The surface that the binder covered on this target, a NADAR domain-containing protein from Didymodactylos carnosus, consisted of a short helical stretch and the loops around it. The binder was a nanobody (VHH) of 120 residues.

Target sequence: MGGPGIIDGQPHTETDNFQKCSFKIKDIEYYSAENYFQAQKATNPQDHDRVRQSGCGADVWMAGSGIKLRPDWESVKVQVMYEGNKAKFDQNPNYAEQLKNSKGRVTFAVSSPFWNKWNGLIMERIRAEIRQNGKEDEETAKEIKAKMDKYKEEN

Starting binder: EVQLLESGGGEVQPGGSLRLSCAASGFTFSEYLLSWYRQAPGKQREWVSVITSSGRTFYAESVKGRFTISRDNAKNTLYLQMSSLRAEDTAVYYCARHSASGNPFLVDSWGQGTLVTVKP

The predicted pose of the binder on its target:
């Protein structure tokens, strides 16, 4: 659903949801944040595994557009995008270091207005959570988590 | 150096057919998402079709059923078979390579284009 994000005028490929980057959630391997996001739409294990293993980039994005959506998808989709990206950065130290060393707002521009907003917030939350540098990071992470919880509650 | 070189354009009557080719060099062709775009006079460049590294294909609604995208990884060549051509298909057609991430919204290299003219 978008990327890369721009931080201080520079594209950050580690924030691209399509970037190939393996991680596991509940012992299941995913090959990019987008693979996790699209597979989580599934209502059954067969669709989940077919989408997860469909490839990267456009393959997984297109595979996810053709499946039956779980009924709560609208309420959970922001949290799902966070979960995949959090696991990605937690399990890939090279990408975590790139994000931690960045400063300033994370802006996305090549997706929808909805996902440009939420991808930026998600990356800022994750950066604060992995960096944990004082009160500012703690407040940033708490504020964005509250916005995400409110989104889920209201949808 | 990444190079994309389109060929096969020309003039054709309505209902006719053409096959466009895009010869690629300077990158591992088989690993990339590849697309055709087109630009009619006075209009913005628009997406026509895409083929993934695994061979999955997708088409803009305006060309679905008439155009077929394909790739030959052994020859590093992307193709667009066009049939049932219409006047509104007149455009410069561009070969495009997407970013290494396979992001369908991010083209990082363009060819110079080949002109297709469908006579009125």
């Amino acid at each position: 659903m978008g990327g890369p994000g721009i931080i201080d005028g520079q594209p950050h490929t580690e924030t691209d949801n399509f970037q190939k980057c393996s991680f596991k959630i509940k012992d299941i391997e995913y090959y990019s944040a987008e693979n996790y996001f699209q597979a989580q739409k599934a209502t059954n294990p067969q669709d989940h595994d077919r989408v997860r293993q469909s490839g990267c980039g456009a393959d997984v994005w297109m595979a996810g557009s053709g499946i039956k959506l779980r009924p709560d998808w609208e309420s959970v989709k922001v949290q799902v995008m966070y979960e995949g990206n959090k696991a990605k950065f937690d399990q890939n130290p090279n990408y975590a270091e790139q994000l931690k060393n960045s400063k300033g707002r994370v802006t996305f521009a090549v997706s929808s207005p909805f996902w440009n907003k939420w991808n930026g917030l998600i990356m800022e939350r994750i950066r604060a959570e992995i960096r944990q540098n004082g009160k500012e990071d703690e407040e940033t992470a708490k504020e964005i988590k509250a916005k995400m919880d409110k989104y889920k509650e209201e949808n | 150096e990444v190079q994309l070189l389109e060929s096969g354009g020309g003039e054709v009557q309505p209902g006719g057919s053409l096959r466009l080719s895009c010869a690629a060099s300077g990158f591992t062709f088989s690993e990339y998402l590849l697309s055709w775009y087109r630009q009619a006079p006075g209009k913005q460049r628009e997406w026509v079709s895409v083929i993934t590294s695994s061979g999955r294909t997708f088409y803009a609604e305006s060309v679905k059923g008439r155009f077929t995208i394909s790739r030959d990884n052994a020859k590093n060549t992307l193709y667009l078979q066009m049939s049932s051509l219409r006047a509104e298909d007149t455009a410069v057609y561009y070969c495009a390579r997407h970013s290494a991430s396979g992001n369908p919204f991010l083209v990082d290299s363009w060819g110079q284009g080949t002109l297709v003219t469908v006579k009125p």

Numbering runs sequentially along each chain and follows no antibody scheme. On the target, A58, D59, W61, M62 and S65 formed the helical part of the site, while loops supplied M1 to P4, D16, F18, Q19, S54, G57 and V110. All structures and binding effects here were computed and would need confirming by experiment. Each variant was built on, and compared with, the best design so far, called the incumbent.

## Variant 1: P104A

The starting design had no reliable placement on the target, so P104 in CDR3 had no assignable contacts when it was swapped for alanine. The variant ranked lower. It too lacked a dependable pose, though losing proline's ring may have loosened the loop.

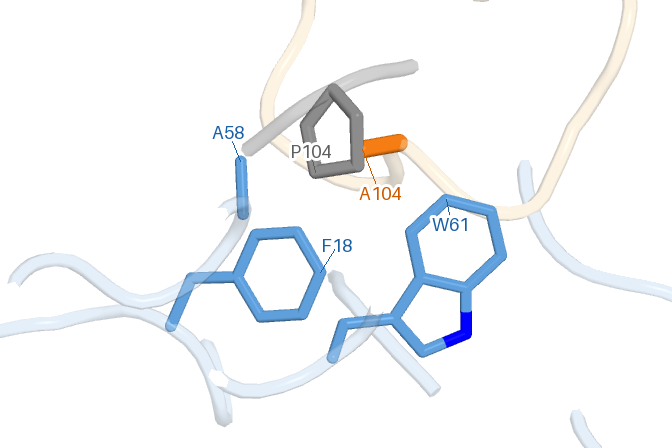
P104A beside target F18, A58 and W61, with the old side chain gray, the new one orange and target residues blue. Dashes in these pictures mark polar contacts in a single prediction; some don't hold up in repeat predictions, and the text doesn't count them.

## Variant 2: S101K

Lysine, long and positively charged, replaced S101 in CDR3, whose partners were likewise unknown. The predicted effect was negative. Placement remained uncertain, leaving no contacts to explain the result.

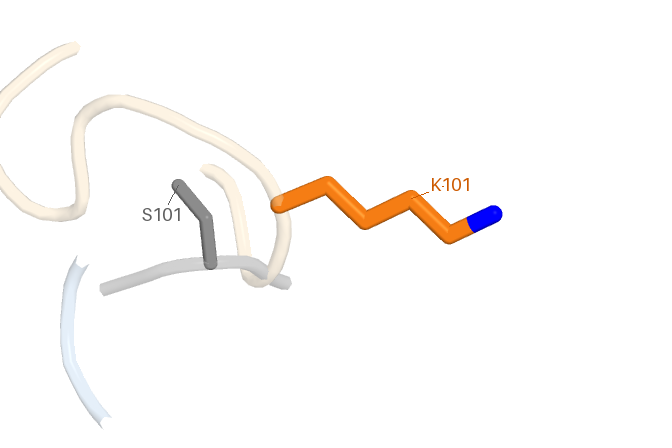
S101K, with the old binder laid onto the new pose and no target residue near enough to draw.

## Variant 3: F105G

This swap removed the aromatic side chain of F105, another CDR3 residue without defined contacts. The variant underperformed in silico. No trustworthy pose emerged, so lost hydrophobic surface and added flexibility were only possible causes.

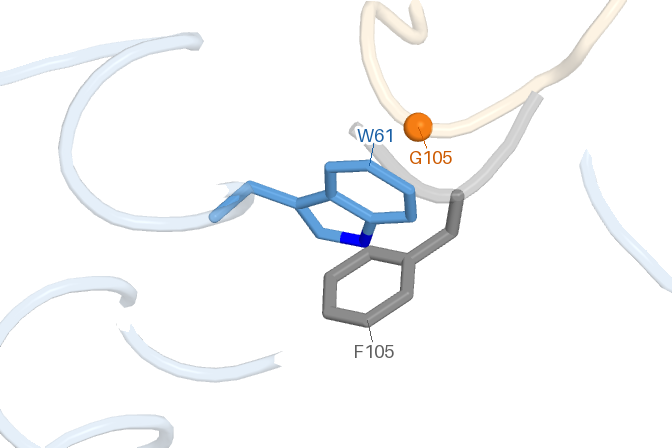
F105G near target W61, with the old binder laid onto the new pose.

## Variant 4: S101L

Binder S101, still without known partners, became a hydrophobic leucine. This gave a poorer predicted binder, and the starting design remained the incumbent. The complex was again unresolved, but the lysine and leucine results together hinted that larger side chains suited the position badly.

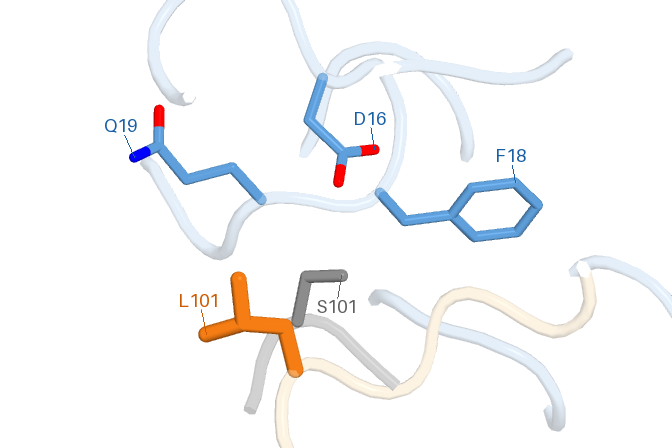
S101L with target D16, F18 and Q19.

## Variant 5: T52S

In CDR2, T52 had no established contacts, and the swap to serine removed its methyl group while keeping its hydroxyl. The variant ranked higher and became the incumbent. A credible pose now appeared, with S52 hydrogen bonded to target D59. The unbranched side chain probably brought its hydroxyl to the carboxylate more easily.

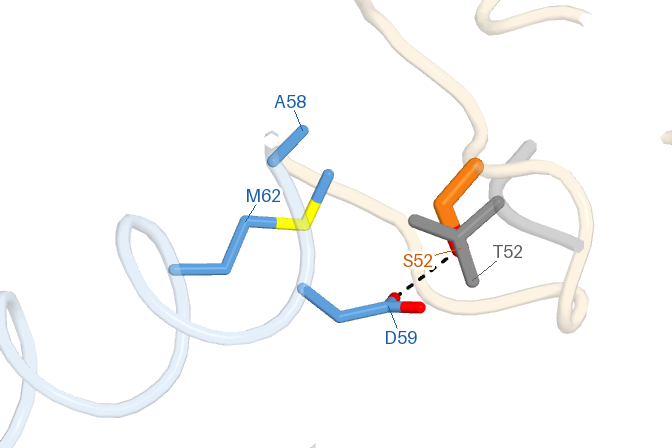
T52S with target A58, D59 and M62.

## Variant 6: F105H

In the new incumbent, F105 lay against target M1, F18 and W61. Swapping it for histidine proved inferior by the score. The binder could no longer be placed reliably, suggesting that a smaller, more polar ring matched this hydrophobic patch poorly.

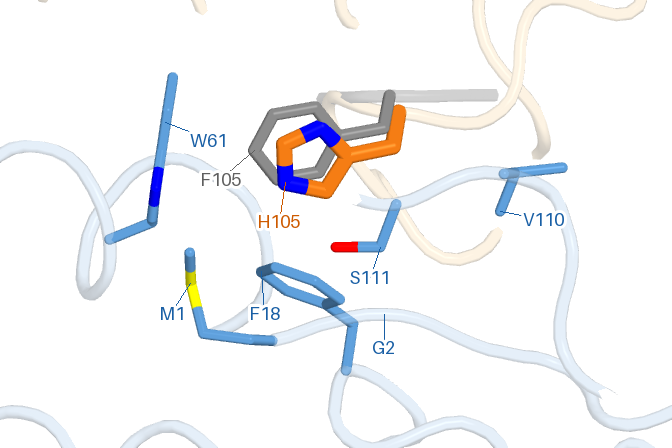
F105H among target M1, G2, F18, W61, V110 and S111.

## Variant 7: S52Y

Tyrosine replaced binder S52, the hydrogen-bond partner of target D59. The variant ranked far lower. Its pose became uncertain, plausibly because tyrosine carries its hydroxyl at the end of a ring too bulky for the space beside the helix.

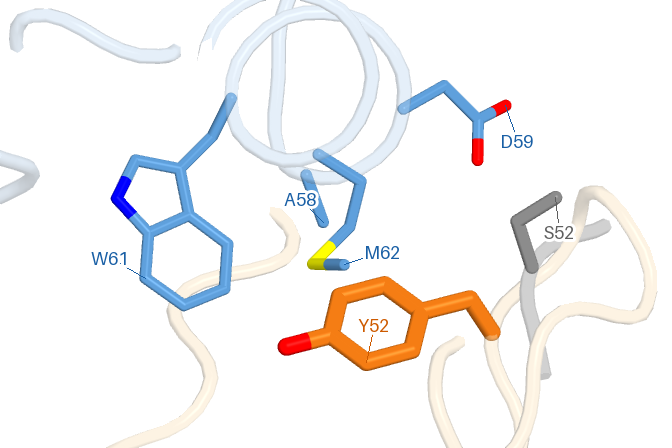
S52Y with target A58, D59, W61 and M62.

## Variant 8: F58K

Binder F58 in CDR2, which rested on target W61 and M62, was swapped for lysine. This variant outperformed the incumbent in silico, so F58K was carried forward with T52S. K58 still touched target W61, and elsewhere binder V50 met target M62, binder N103 hydrogen bonded to target D16, and binder F105 reached target V110. Lysine's flexible hydrocarbon stem can lie along an aromatic ring, and it may have let both loops settle more closely.

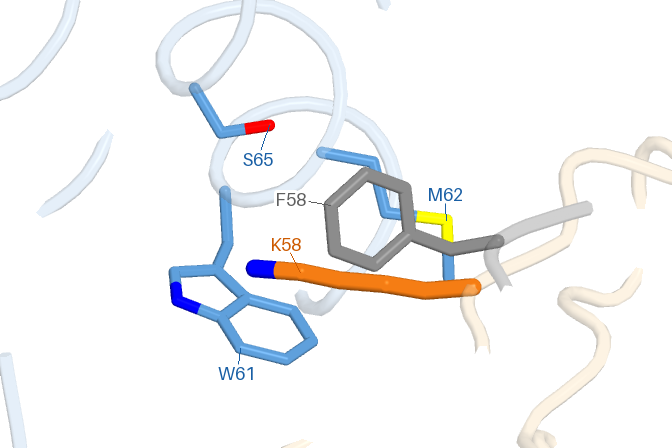
F58K with target W61, M62 and S65.

## Variant 9: S101W

Binder S101, now hydrogen bonded to target D16, was exchanged for tryptophan. The predicted effect was negative. W101 only grazed target F18, C56 and G57, the hydrogen bond was gone, and binder L106 lost contact with target P4. As with lysine and leucine, a large side chain seemed a poor substitute for a small hydroxyl.

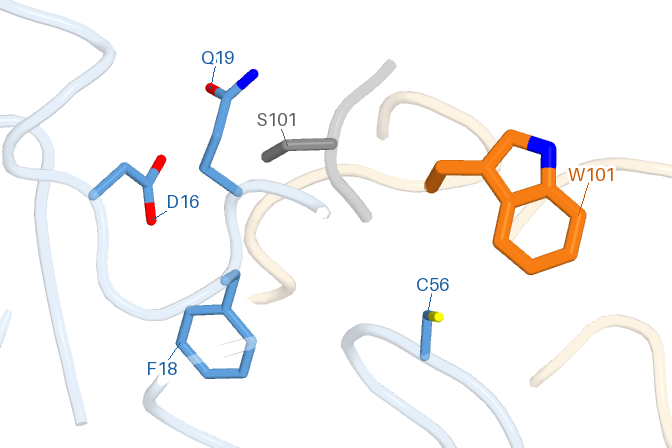
S101W with target D16, F18, Q19 and C56.

## Variant 10: P104I

Isoleucine took the place of binder P104, which sat against the rings of target F18 and W61. The result was a much poorer predicted binder. I104 kept both contacts and added target A58, but binder S101 lost its bond to target D16, and binder F105 left target W61 while gaining target G2. Proline probably held CDR3 in a shape that positioned its neighbors, a role that hydrophobicity alone could not fill.

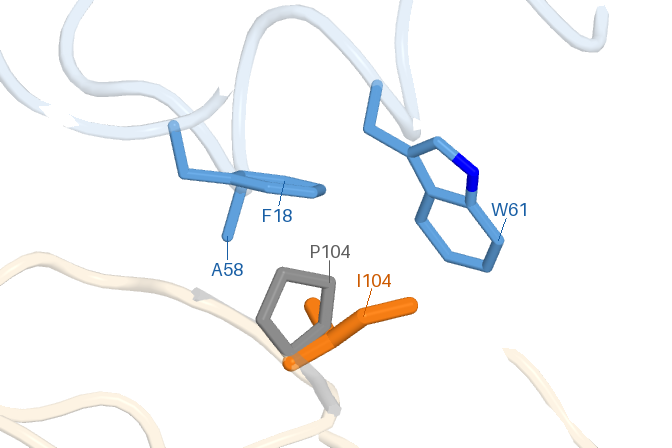
P104I with target F18, A58 and W61.

## Variant 11: E31D

E31 in CDR1, which made no persistent contact with the target, was shortened to aspartate. The ranking was essentially unchanged, and the swap was not kept. D31 found no steady partner either, as might be expected for a conservative change outside the interface.

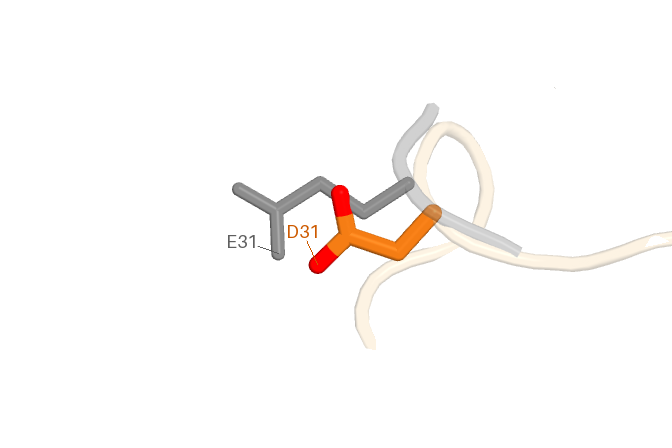
E31D, with no target residue close enough to be shown.

## Variant 12: P104E

Binder P104, in contact with target F18 and W61, was next swapped for glutamate. The variant was far inferior by the score. No dependable pose remained. The swap likely combined two costs, releasing the backbone and bringing a negative charge to an aromatic surface.

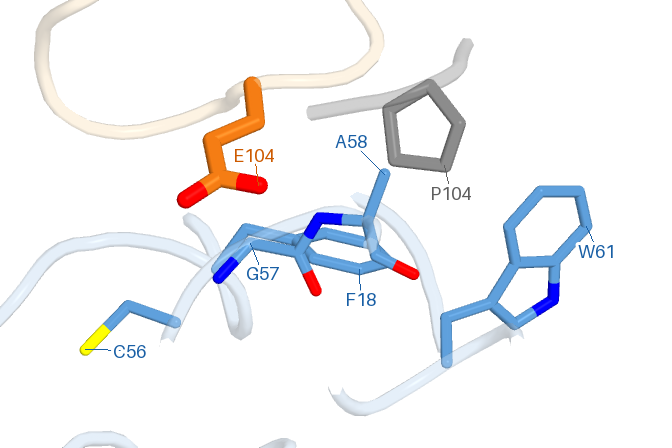
P104E laid onto the earlier design's pose, with target F18, C56, G57, A58 and W61.

## Variant 13: S52I

Isoleucine replaced binder S52, whose hydroxyl bonded to target D59. The variant underperformed in silico. I52 touched target A58, D59 and M62 but made no hydrogen bond, while binder R56 lost its packing and salt bridge with target D59 and binder V50 parted from target M62. A branched nonpolar group apparently disrupted the polar contacts around the aspartate.

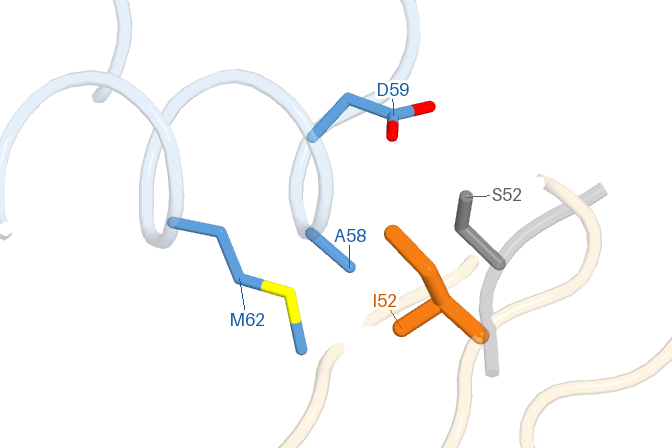
S52I with target A58, D59 and M62.

## Variant 14: R56F

R56 in CDR2 lay along target D59 and M62 and formed a salt bridge with the former. Swapping it for phenylalanine had a strongly negative predicted effect. F56 retained only the contact with target M62, which suggested that the charge pairing accounted for much of arginine's value.

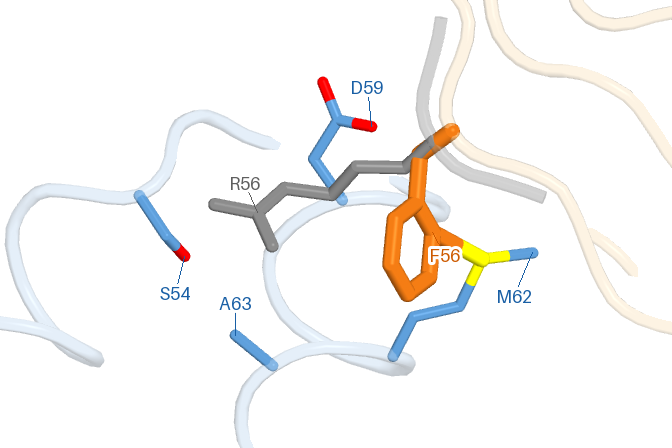
R56F with target S54, D59, M62 and A63.

## Variant 15: L33A

L33 in CDR1, which leaned on target A58, was trimmed to alanine. The variant was superior by the score, and L33A joined T52S and F58K in the incumbent. A33 only brushed target A58, but binder S52 now packed against target A58 and D59, and binder P104 also reached target A58. Leucine may have acted as a spacer that kept CDR2 and CDR3 slightly off the helix.

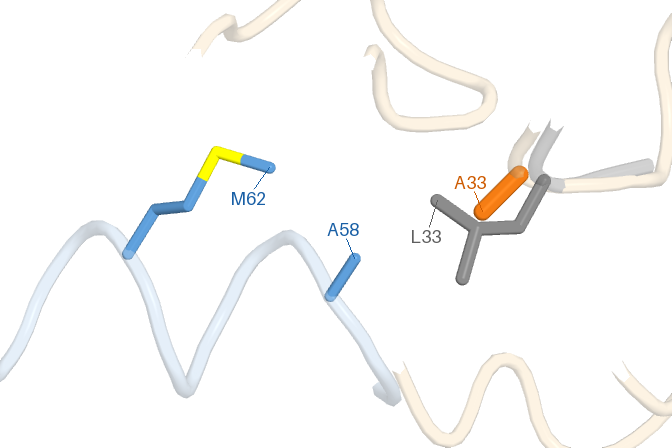
L33A with target A58 and M62.

## Variant 16: G102E

G102 in CDR3, joined to target A58 by a hydrogen bond between their backbones, became glutamate. This variant ranked lower. The backbone bond survived, but packing was lost between binder V50 and target M62 and between binder S52 and target D59. Accommodating a side chain here perhaps eased CDR2 away from the helix.

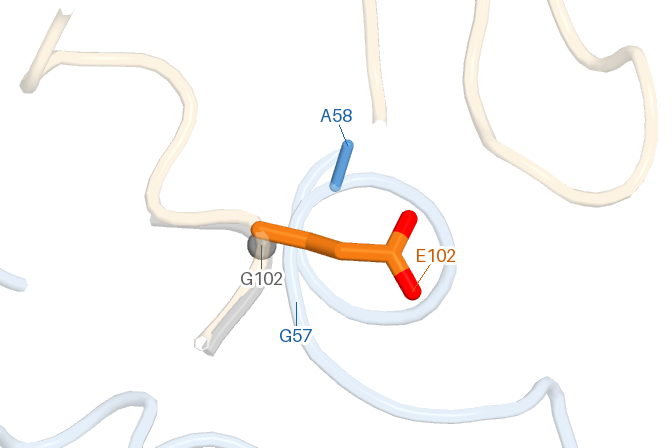
G102E with target G57 and A58.

## Variant 17: S54Y

Binder S54 in CDR2, another hydrogen-bond partner of target D59, was swapped for tyrosine. The predicted effect was neutral, and the incumbent stayed. Y54 lay against target S54, G55 and D59 and made a backbone hydrogen bond to that aspartate. These contacts may have roughly offset the loss of the serine hydroxyl.

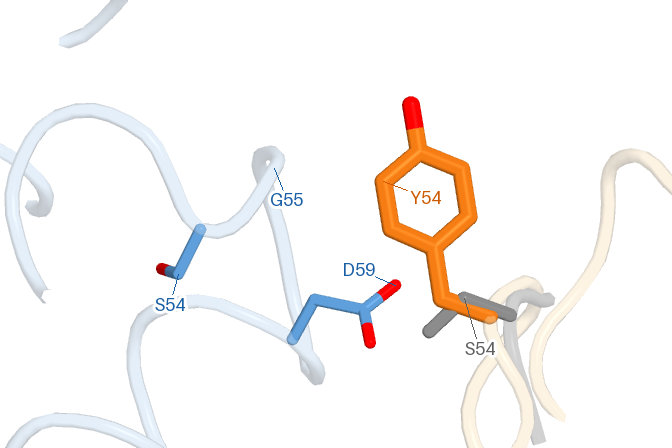
Binder S54Y with target S54, G55 and D59.

## What the target wanted from a binder

The best design carried L33A/T52S/F58K. It ranked far higher than the start, and its interface was predicted with moderate confidence.

Final binder: EVQLLESGGGEVQPGGSLRLSCAASGFTFSEYALSWYRQAPGKQREWVSVISSSGRTKYAESVKGRFTISRDNAKNTLYLQMSSLRAEDTAVYYCARHSASGNPFLVDSWGQGTLVTVKP

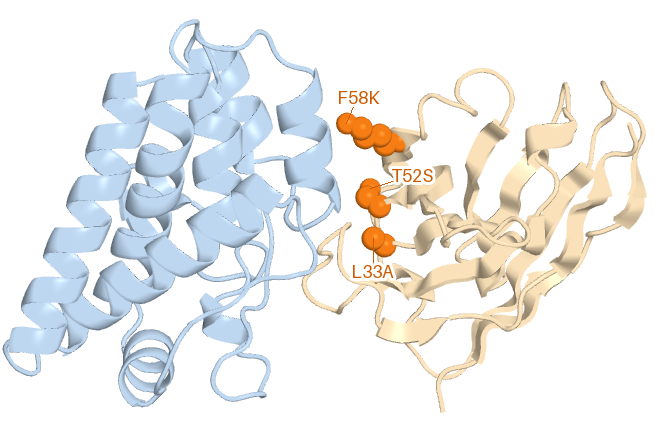
The whole final complex, with the target pale blue, the binder pale orange and the side chains that differ from the start as orange spheres.

In CDR2, the predictions favored polar partners for target D59: a small, unbranched serine at binder position 52 and a salt-bridging arginine at 56. Binder S54 added a hydrogen bond, although tyrosine was tolerated there. Alongside, binder V50 touched target M62, and in the final model K58, preferred to phenylalanine, lay on target W61 and M62.

In CDR3, the predictions favored proline at 104 and phenylalanine at 105 against target F18 and W61, serine at 101 to bond with target D16, and glycine at 102, where the backbone met target A58. Binder N103 also bonded to target D16 and the backbone of target G3, but like V50 it was never varied.

The changes to avoid, by these predictions, were added bulk at binder positions 52, 101 and 102, loss of the arginine at 56, and replacement of the proline or phenylalanine facing the aromatic patch. At position 33, alanine was preferred to leucine despite touching the target less, so a side chain was best judged by its effect on its neighbors' contacts as well as its own.